The starting design is a 67-residue minibinder that sits against its target, a MaoC-like domain-containing protein, using its first helix and fourth strand.

Target sequence: MVKLSEVKVGQEFVDVVKNITREQITKYGNASGDRNPIHMDEKFATDVAGLKGVIAHGLLWMGFVGKFLTQLVDNGKIIKWGGQFRGQVRPGDDVETKVKVTKIEGNKVSVEINQFSSTPIKVEKGGQVVKKFEAEEKGWVDEKDVKEGNIKTKEVPEGTLTYRYRLSFPGTAILELAN

Starting design: MDEVLEVLLQSFLYDNPGLSLDDIEELVFVTPYEIVVTFPTARVRIRHNPDGDEDDWASITYTLRDR

The two are predicted to dock like this:
């Protein structure tokens, strides 16, 4: 929850949904009625659709944005929100939603939304790979990811994690905040 | 209706249970790949870019309506 009296232009709020699973994707497909086999059938996704495996529904990750905005406004209102679907989200990804305040006009707060997928690739320690993830094993990272600077590293307790970080949902919202 | 538009609308309504197909006041096809759906409480714009690769393959915008 964010109170109107405490919000400032430039302030950023972040939410992370960790480890999107095949089970979660299948449950969403069945519940929403979107049972396209590119989301639910690994063999169809690879052998028929030419993908590198099943992908999550766009509305699954857009739903994470909607839930986060709802939590931020609490008793307030979402006056307007939306954005563009880019890329794909795959099993094993973390999904990070960043909401940054761009303008405050009375009780109306404008925000920029930037949602990213983080795809774990490998963990290295002492110059050795100590863990490989599905993305490394199945070659999900391509030359475009490297050229676009999407490959990042960070320190974790197990060593140095290499991951792919890509924009999935750029957007905007107008929030009515309460005190 | 374009299959992607239909699926996006269906899933959006699943995520927004206060909106119902039975309550639609107006449905406008801006193009074969873009619709604006007017509900009593909100207006939802959905666009599919069929030529979109990984960049900008669709969009959704929700706007709360004044009473």

The binder's strand, from Trp57 to Leu64, pairs backbone to backbone with target Ile79, Trp81, Gly83 and Phe85. Its helix rests on target Tyr28, Ala31 through Asp34, Leu59 and Met62. All structures and binding changes here come from a model's predictions, not from measurements. Each step mutates the incumbent, the best binder so far, and is compared with it.

Q: Binder Ala58 packs on target Phe85 and shares a backbone hydrogen bond with it. What does Ala58Phe do?

A: It is predicted to diminish binding sharply. The binder adopts another pose, in which Phe58 has no steady target contact. The ring probably cannot fit where a methyl group did.

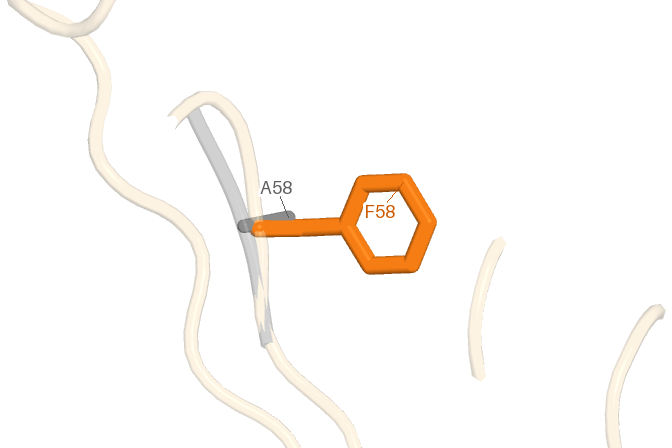
Ala58Phe, with the old binder laid onto the new pose, the old side chain gray and the new orange; target residues, blue in close-ups, are too distant to draw. In every panel, a dashed line is a polar contact in that particular model; the description keeps to bonds found in a majority of the models.

Q: Binder Gln10 hydrogen-bonds to the backbone of target Ser32 and Gly33. What happens with Gln10Arg?

A: Predicted binding stays about level, so the incumbent remains. Arg10 makes no steady contact, but binder Asp55 gains a backbone hydrogen bond to target Arg86, which may offset the loss.

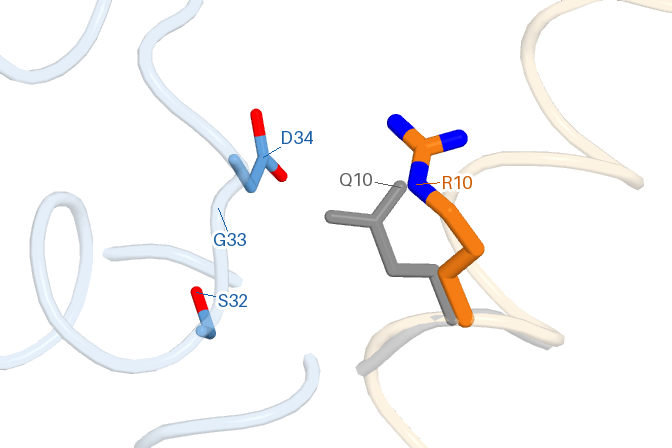
Gln10Arg beside target Ser32, Gly33 and Asp34.

Q: Binder Glu54 bonds to target Gly87's backbone and forms a salt bridge with target Arg166, while Ala58 and Tyr62 pair with target Phe85 and Trp81. How does Glu54Gln+Ala58Thr+Tyr62Met fare?

A: The trio is predicted to diminish binding greatly, and the model cannot place the binder reliably. Branched threonine may crowd position 58, but a charge and an aromatic ring disappear too, so the cause is unresolved.

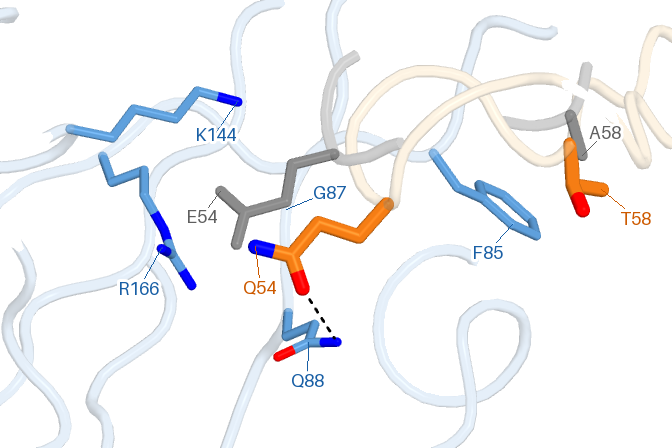
Glu54Gln and Ala58Thr with target Phe85, Gly87 and Arg166.

Q: What about Ala58Tyr alone, at the binder position lying against target Phe85?

A: Predicted binding falls steeply, with no dependable pose. Together with the phenylalanine result, this suggests that a close-fitting strand leaves little room here.

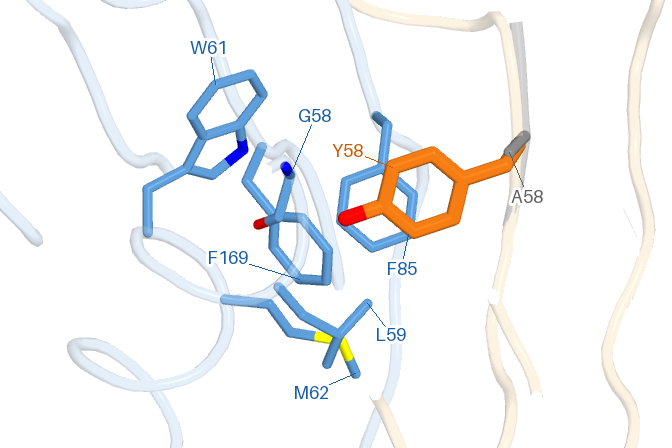
Ala58Tyr laid onto the earlier pose, among target Leu59, Trp61, Met62 and Phe85.

Q: Binder Glu54 contacts target Gly87 and Arg166, Asp56 grazes target Gln84 through Arg86, and Leu64 pairs with and packs on target Ile79. What comes of Glu54Asp+Asp56Pro+Leu64Ala?

A: This set is predicted to boost binding and becomes the incumbent. Pro56 packs on target Gln84 and Arg86, binder Asp55 also settles on Arg86, and Ala64 keeps both interactions with Ile79. Asp54 has no steady contact, and binder Asp15 loses its hydrogen bond to target Tyr28. Proline may steady the loop leading into the strand, though no mutation can be credited separately.

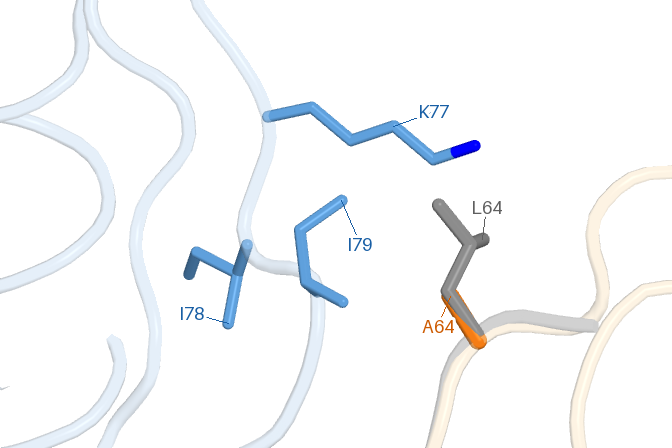
Leu64Ala beside target Lys77, Ile78 and Ile79.

Q: Binder Ser20 sits in a loop without steady target contact. Does Ser20Asp matter?

A: Predicted binding is essentially unchanged, and the mutation is not kept. Asp20 also stays clear of the target. The bond from binder Asp15 to target Tyr28 returns, with no evident benefit.

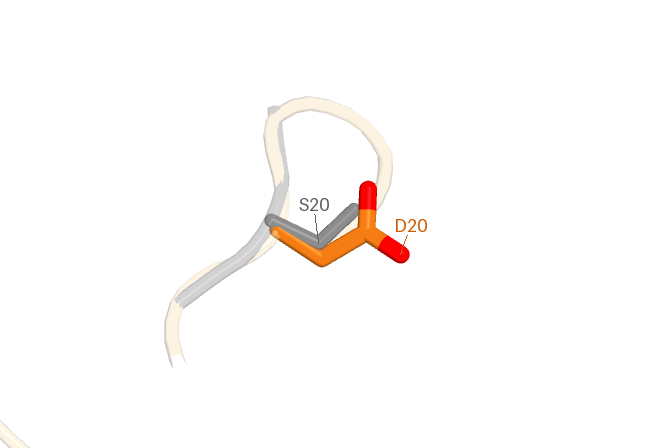
Ser20Asp, with no target residue near enough to draw.

Q: Binder Ser11 packs on target Leu59, Asp15 brushes target Tyr28, Leu59 and Gly63, and Ile60 packs on target Leu59, Met62 and Phe85. What follows from Ser11Leu+Asp15Leu+Ile60Tyr?

A: Binding is predicted to diminish sharply. Leu11 adds target Met62, Leu15 moves to target Trp81, and Tyr60 trades Leu59 for Trp81. Meanwhile, binder Phe12 loses target Leu59, and binder Tyr14 loses target Tyr28 and Ala31. The combined bulk seems to push the helix out of its seat.

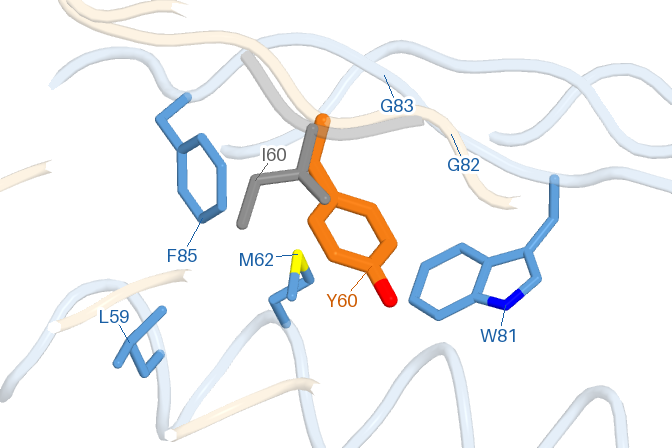
Ile60Tyr among target Leu59, Met62, Trp81 and Phe85.

Q: In the incumbent, binder Gln10 hydrogen-bonds to target Ser32's backbone. How does Gln10Val compare?

A: It is predicted to diminish binding. Val10 only skims Ser32, although binder Asp15 regains its bond to target Tyr28. Arginine lost the Ser32 bond without a penalty, so the trouble may be that short, branched valine suits this helical position less well than a long polar side chain.

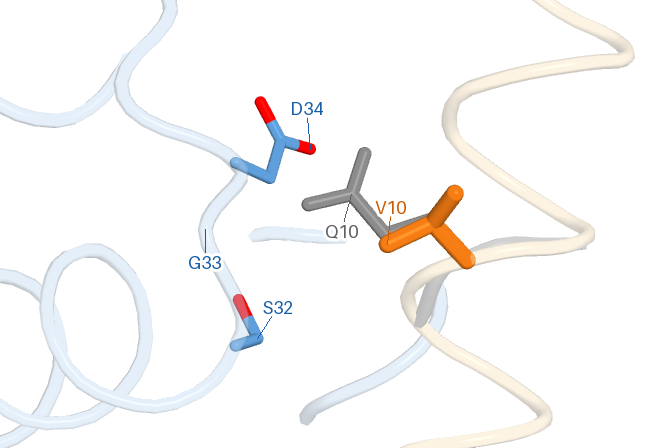
Gln10Val beside target Ser32, Gly33 and Asp34.

Q: Binder Gln10 bonds to target Ser32, Ser59 packs on target Gln84, and Tyr62 pairs with and packs on target Trp81. What is the effect of Gln10Glu+Ser59Phe+Tyr62Phe?

A: Predicted binding drops heavily, and no trustworthy pose emerges. Glutamate cannot donate a side-chain hydrogen bond and might repel target Asp34, but the bulk added at 59 or the hydroxyl removed at 62 could also be responsible.

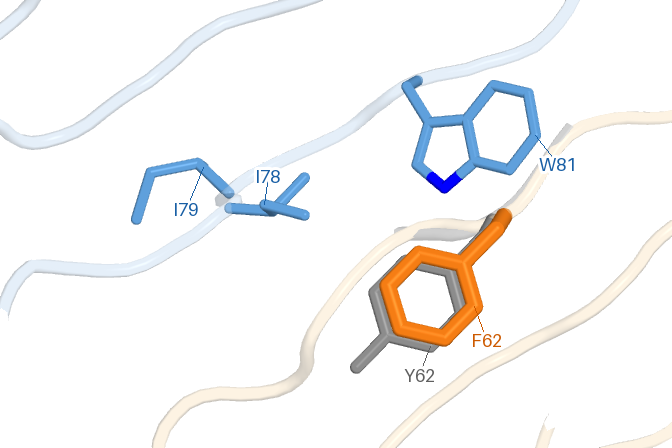
Tyr62Phe with target Ile78, Ile79 and Trp81.

Q: Binder Leu8 grazes target Leu59, Ser11 packs on it, and Gln10 bonds to target Ser32. Where does Leu8Glu+Gln10Asn+Ser11Ala lead?

A: The combination is predicted to diminish binding. None of the new residues holds a steady target contact. Shortening two side chains and putting a charge near a hydrophobic patch plausibly loosens the helix.

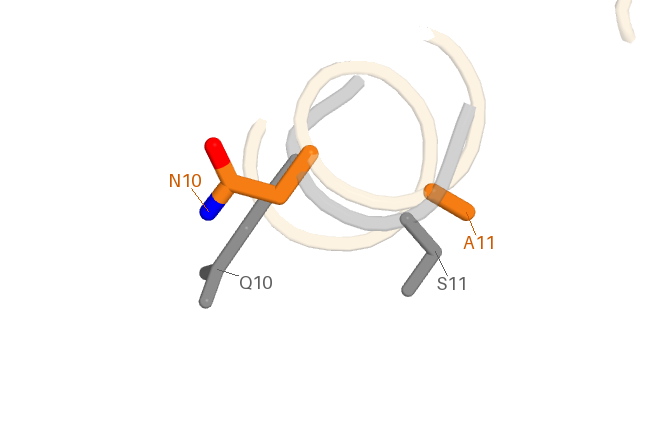
Ser11Ala and Gln10Asn, with the old binder laid onto the new pose and no target residue close enough to draw.

Q: Binder Asp55 contacts target Arg86 and Gly87, Ser59 meets target Gln84, and Ile60 packs on target Leu59, Met62 and Phe85. How does Asp55Glu+Ser59Gln+Ile60Val do?

A: Predicted binding declines. Gln59 still meets Gln84, but Glu55 lacks the backbone hydrogen bond to Arg86, and Val60, one carbon smaller, no longer reaches Leu59. Either loss could outweigh the contacts that binder Leu8 and Asp15 gain with target Leu59 and Tyr28.

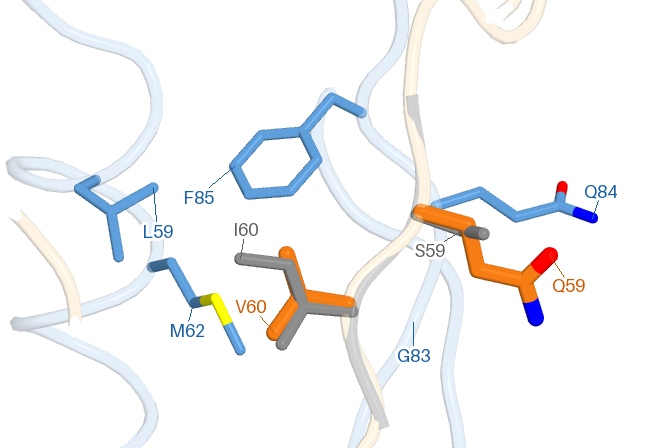
Ile60Val and Ser59Gln with target Leu59, Met62, Gln84 and Phe85.

Q: Binder Asp15 makes only glancing contact with target Tyr28, Leu59 and Gly63. What does Asp15Lys bring?

A: It is predicted to diminish binding severely. Lys15 packs on Tyr28 and Gly63 but forms no hydrogen bond. A long, positively charged side chain may be costly to tuck against these uncharged residues.

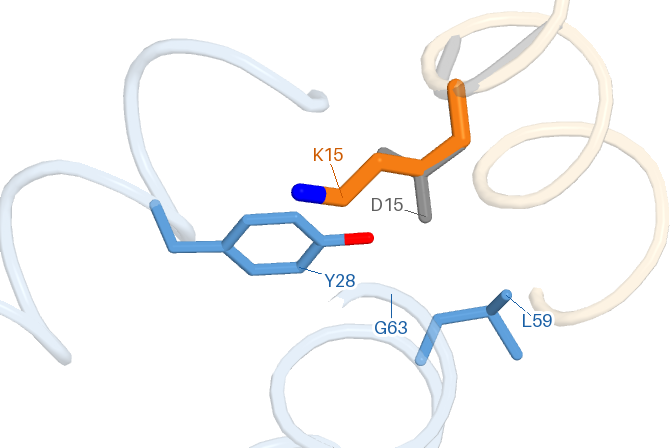
Asp15Lys near target Tyr28, Leu59 and Gly63.

Q: Binder Ser11 touches target Leu59, and Thr61 touches target Lys80. Binder Trp57 packs on target Gly58, Trp61, Phe85 and Arg86 and hydrogen-bonds to target Gly87's backbone. What happens with Ser11Leu+Trp57Phe+Thr61Met?

A: The set is predicted to diminish binding. Leu11 adds target Tyr28 and Asp34, and Met61 adds target Trp81 and Gly82, but Phe57 retains only the backbone pairing with Phe85. Losing tryptophan's broad ring and its NH donor is the likeliest cause, though it is not tested alone.

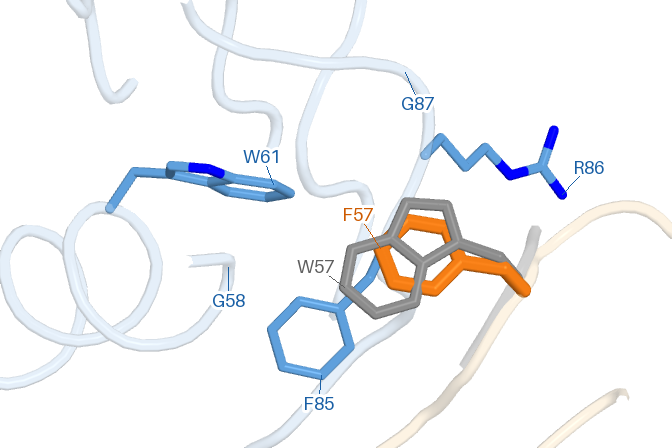
Trp57Phe with target Gly58, Trp61, Phe85, Arg86 and Gly87.

Q: Binder Asp15 still lies lightly against target Tyr28, Leu59 and Gly63. How does Asp15Asn fare?

A: It is predicted to boost binding and joins the incumbent. Asn15 hydrogen-bonds to both Tyr28 and the backbone of Leu59. Asparagine keeps aspartate's size, sheds its charge and can donate to a backbone carbonyl, which probably explains why it suits this spot better than either aspartate or lysine.

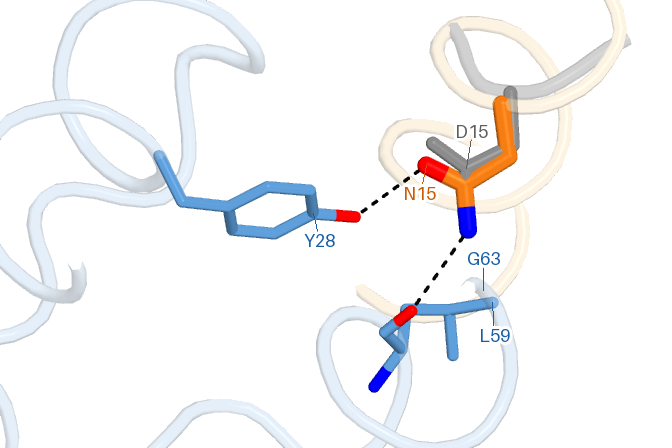
Asp15Asn near target Tyr28, Leu59 and Gly63.

Q: Binder His48, on the third strand, has no steady target contact. What does His48Arg do?

A: Binding is predicted to improve, making this the incumbent. Arg48 has no steady contact either, and binder Gln10 stops packing on target Gly33. The contacts do not explain the gain.

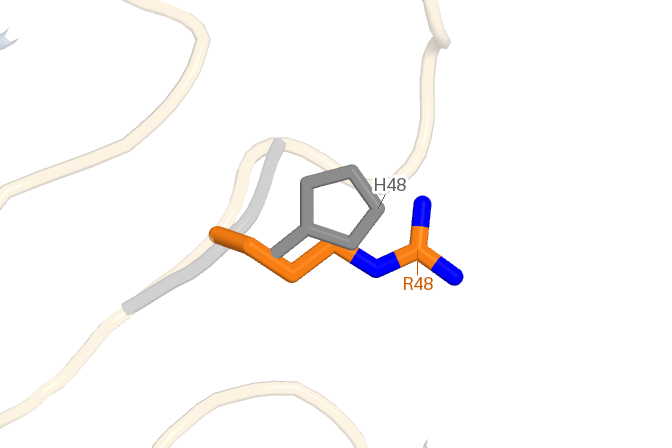
His48Arg, with no target residue within drawing range.

Q: Binder Leu8 just brushes target Leu59. What is the result of Leu8Ser?

A: It is predicted to diminish binding drastically, leaving the pose uncertain. So light a contact hardly accounts for that. Leucine may instead support the binder's own helix and its packing.

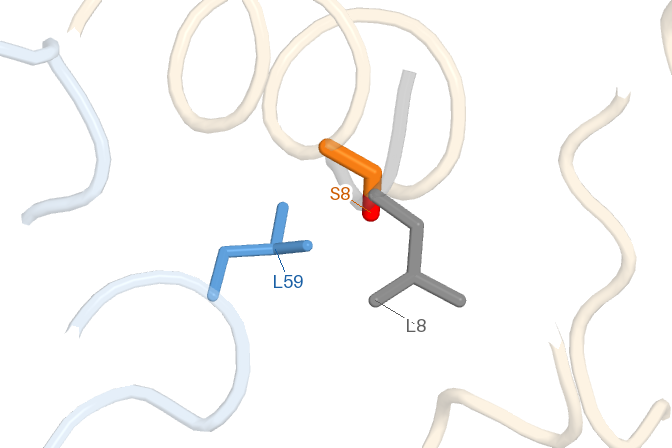
Leu8Ser beside target Leu59.

Q: Binder Ala64 packs on target Ile79 and pairs with its backbone. How does Ala64Lys turn out?

A: Predicted binding falls sharply. The pose changes, and Lys64 has no steady target contact. Leucine and alanine both maintain the pairing, so charge is a likelier problem than size, perhaps because target Lys77 and Lys80 flank this hydrophobic spot.

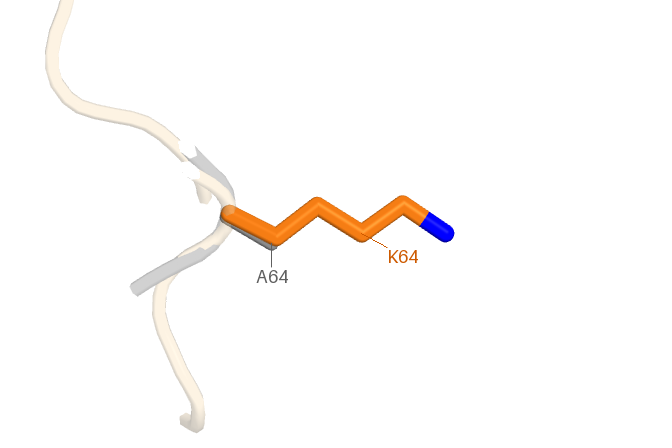
Ala64Lys, with the old binder laid onto the new pose and no target residue near enough to show.

The best design overall carries Asp15Asn+His48Arg+Glu54Asp+Asp56Pro+Leu64Ala. It is predicted to bind far better than the start, with a confidently modelled interface.

Final design: MDEVLEVLLQSFLYNNPGLSLDDIEELVFVTPYEIVVTFPTARVRIRRNPDGDDDPWASITYTARDR

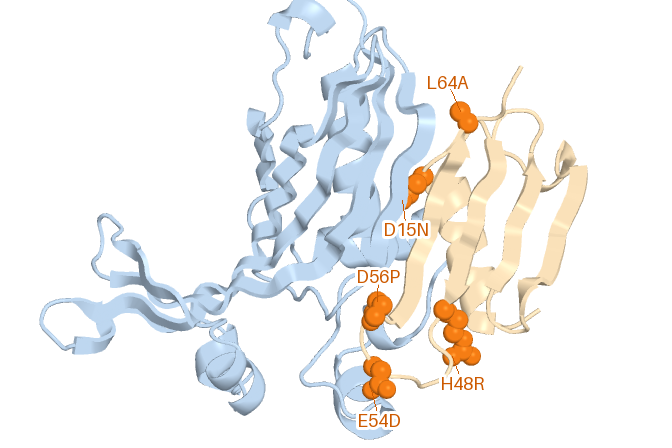
The final complex, with the target pale blue, the binder pale orange and side chains that differ from the start as orange spheres.

For this target, the predictions favor a binder strand paired along target Ile79 to Phe85. That strand does best with tryptophan at 57, small alanine at 58, isoleucine at 60 against target Leu59 and Met62, tyrosine at 62 against target Trp81, and a nonpolar residue at 64. Binder Asp55 and Pro56 extend the interface over target Arg86. Support for positions 55, 56, 57, 60 and 62 comes from contacts and combined mutations, so it is less certain.

On the binder's helix, the predictions favor leucine at 8, a long polar residue at 10, and neutral asparagine at 15 to link target Tyr28 and Leu59, with Ser11, Phe12 and Tyr14 left in place. Arginine at 48 is favored for unclear reasons. They argue against aromatic rings at 58, lysine at 15 or 64, serine at 8, valine at 10, and adding bulk at 11, 15 and 60 together.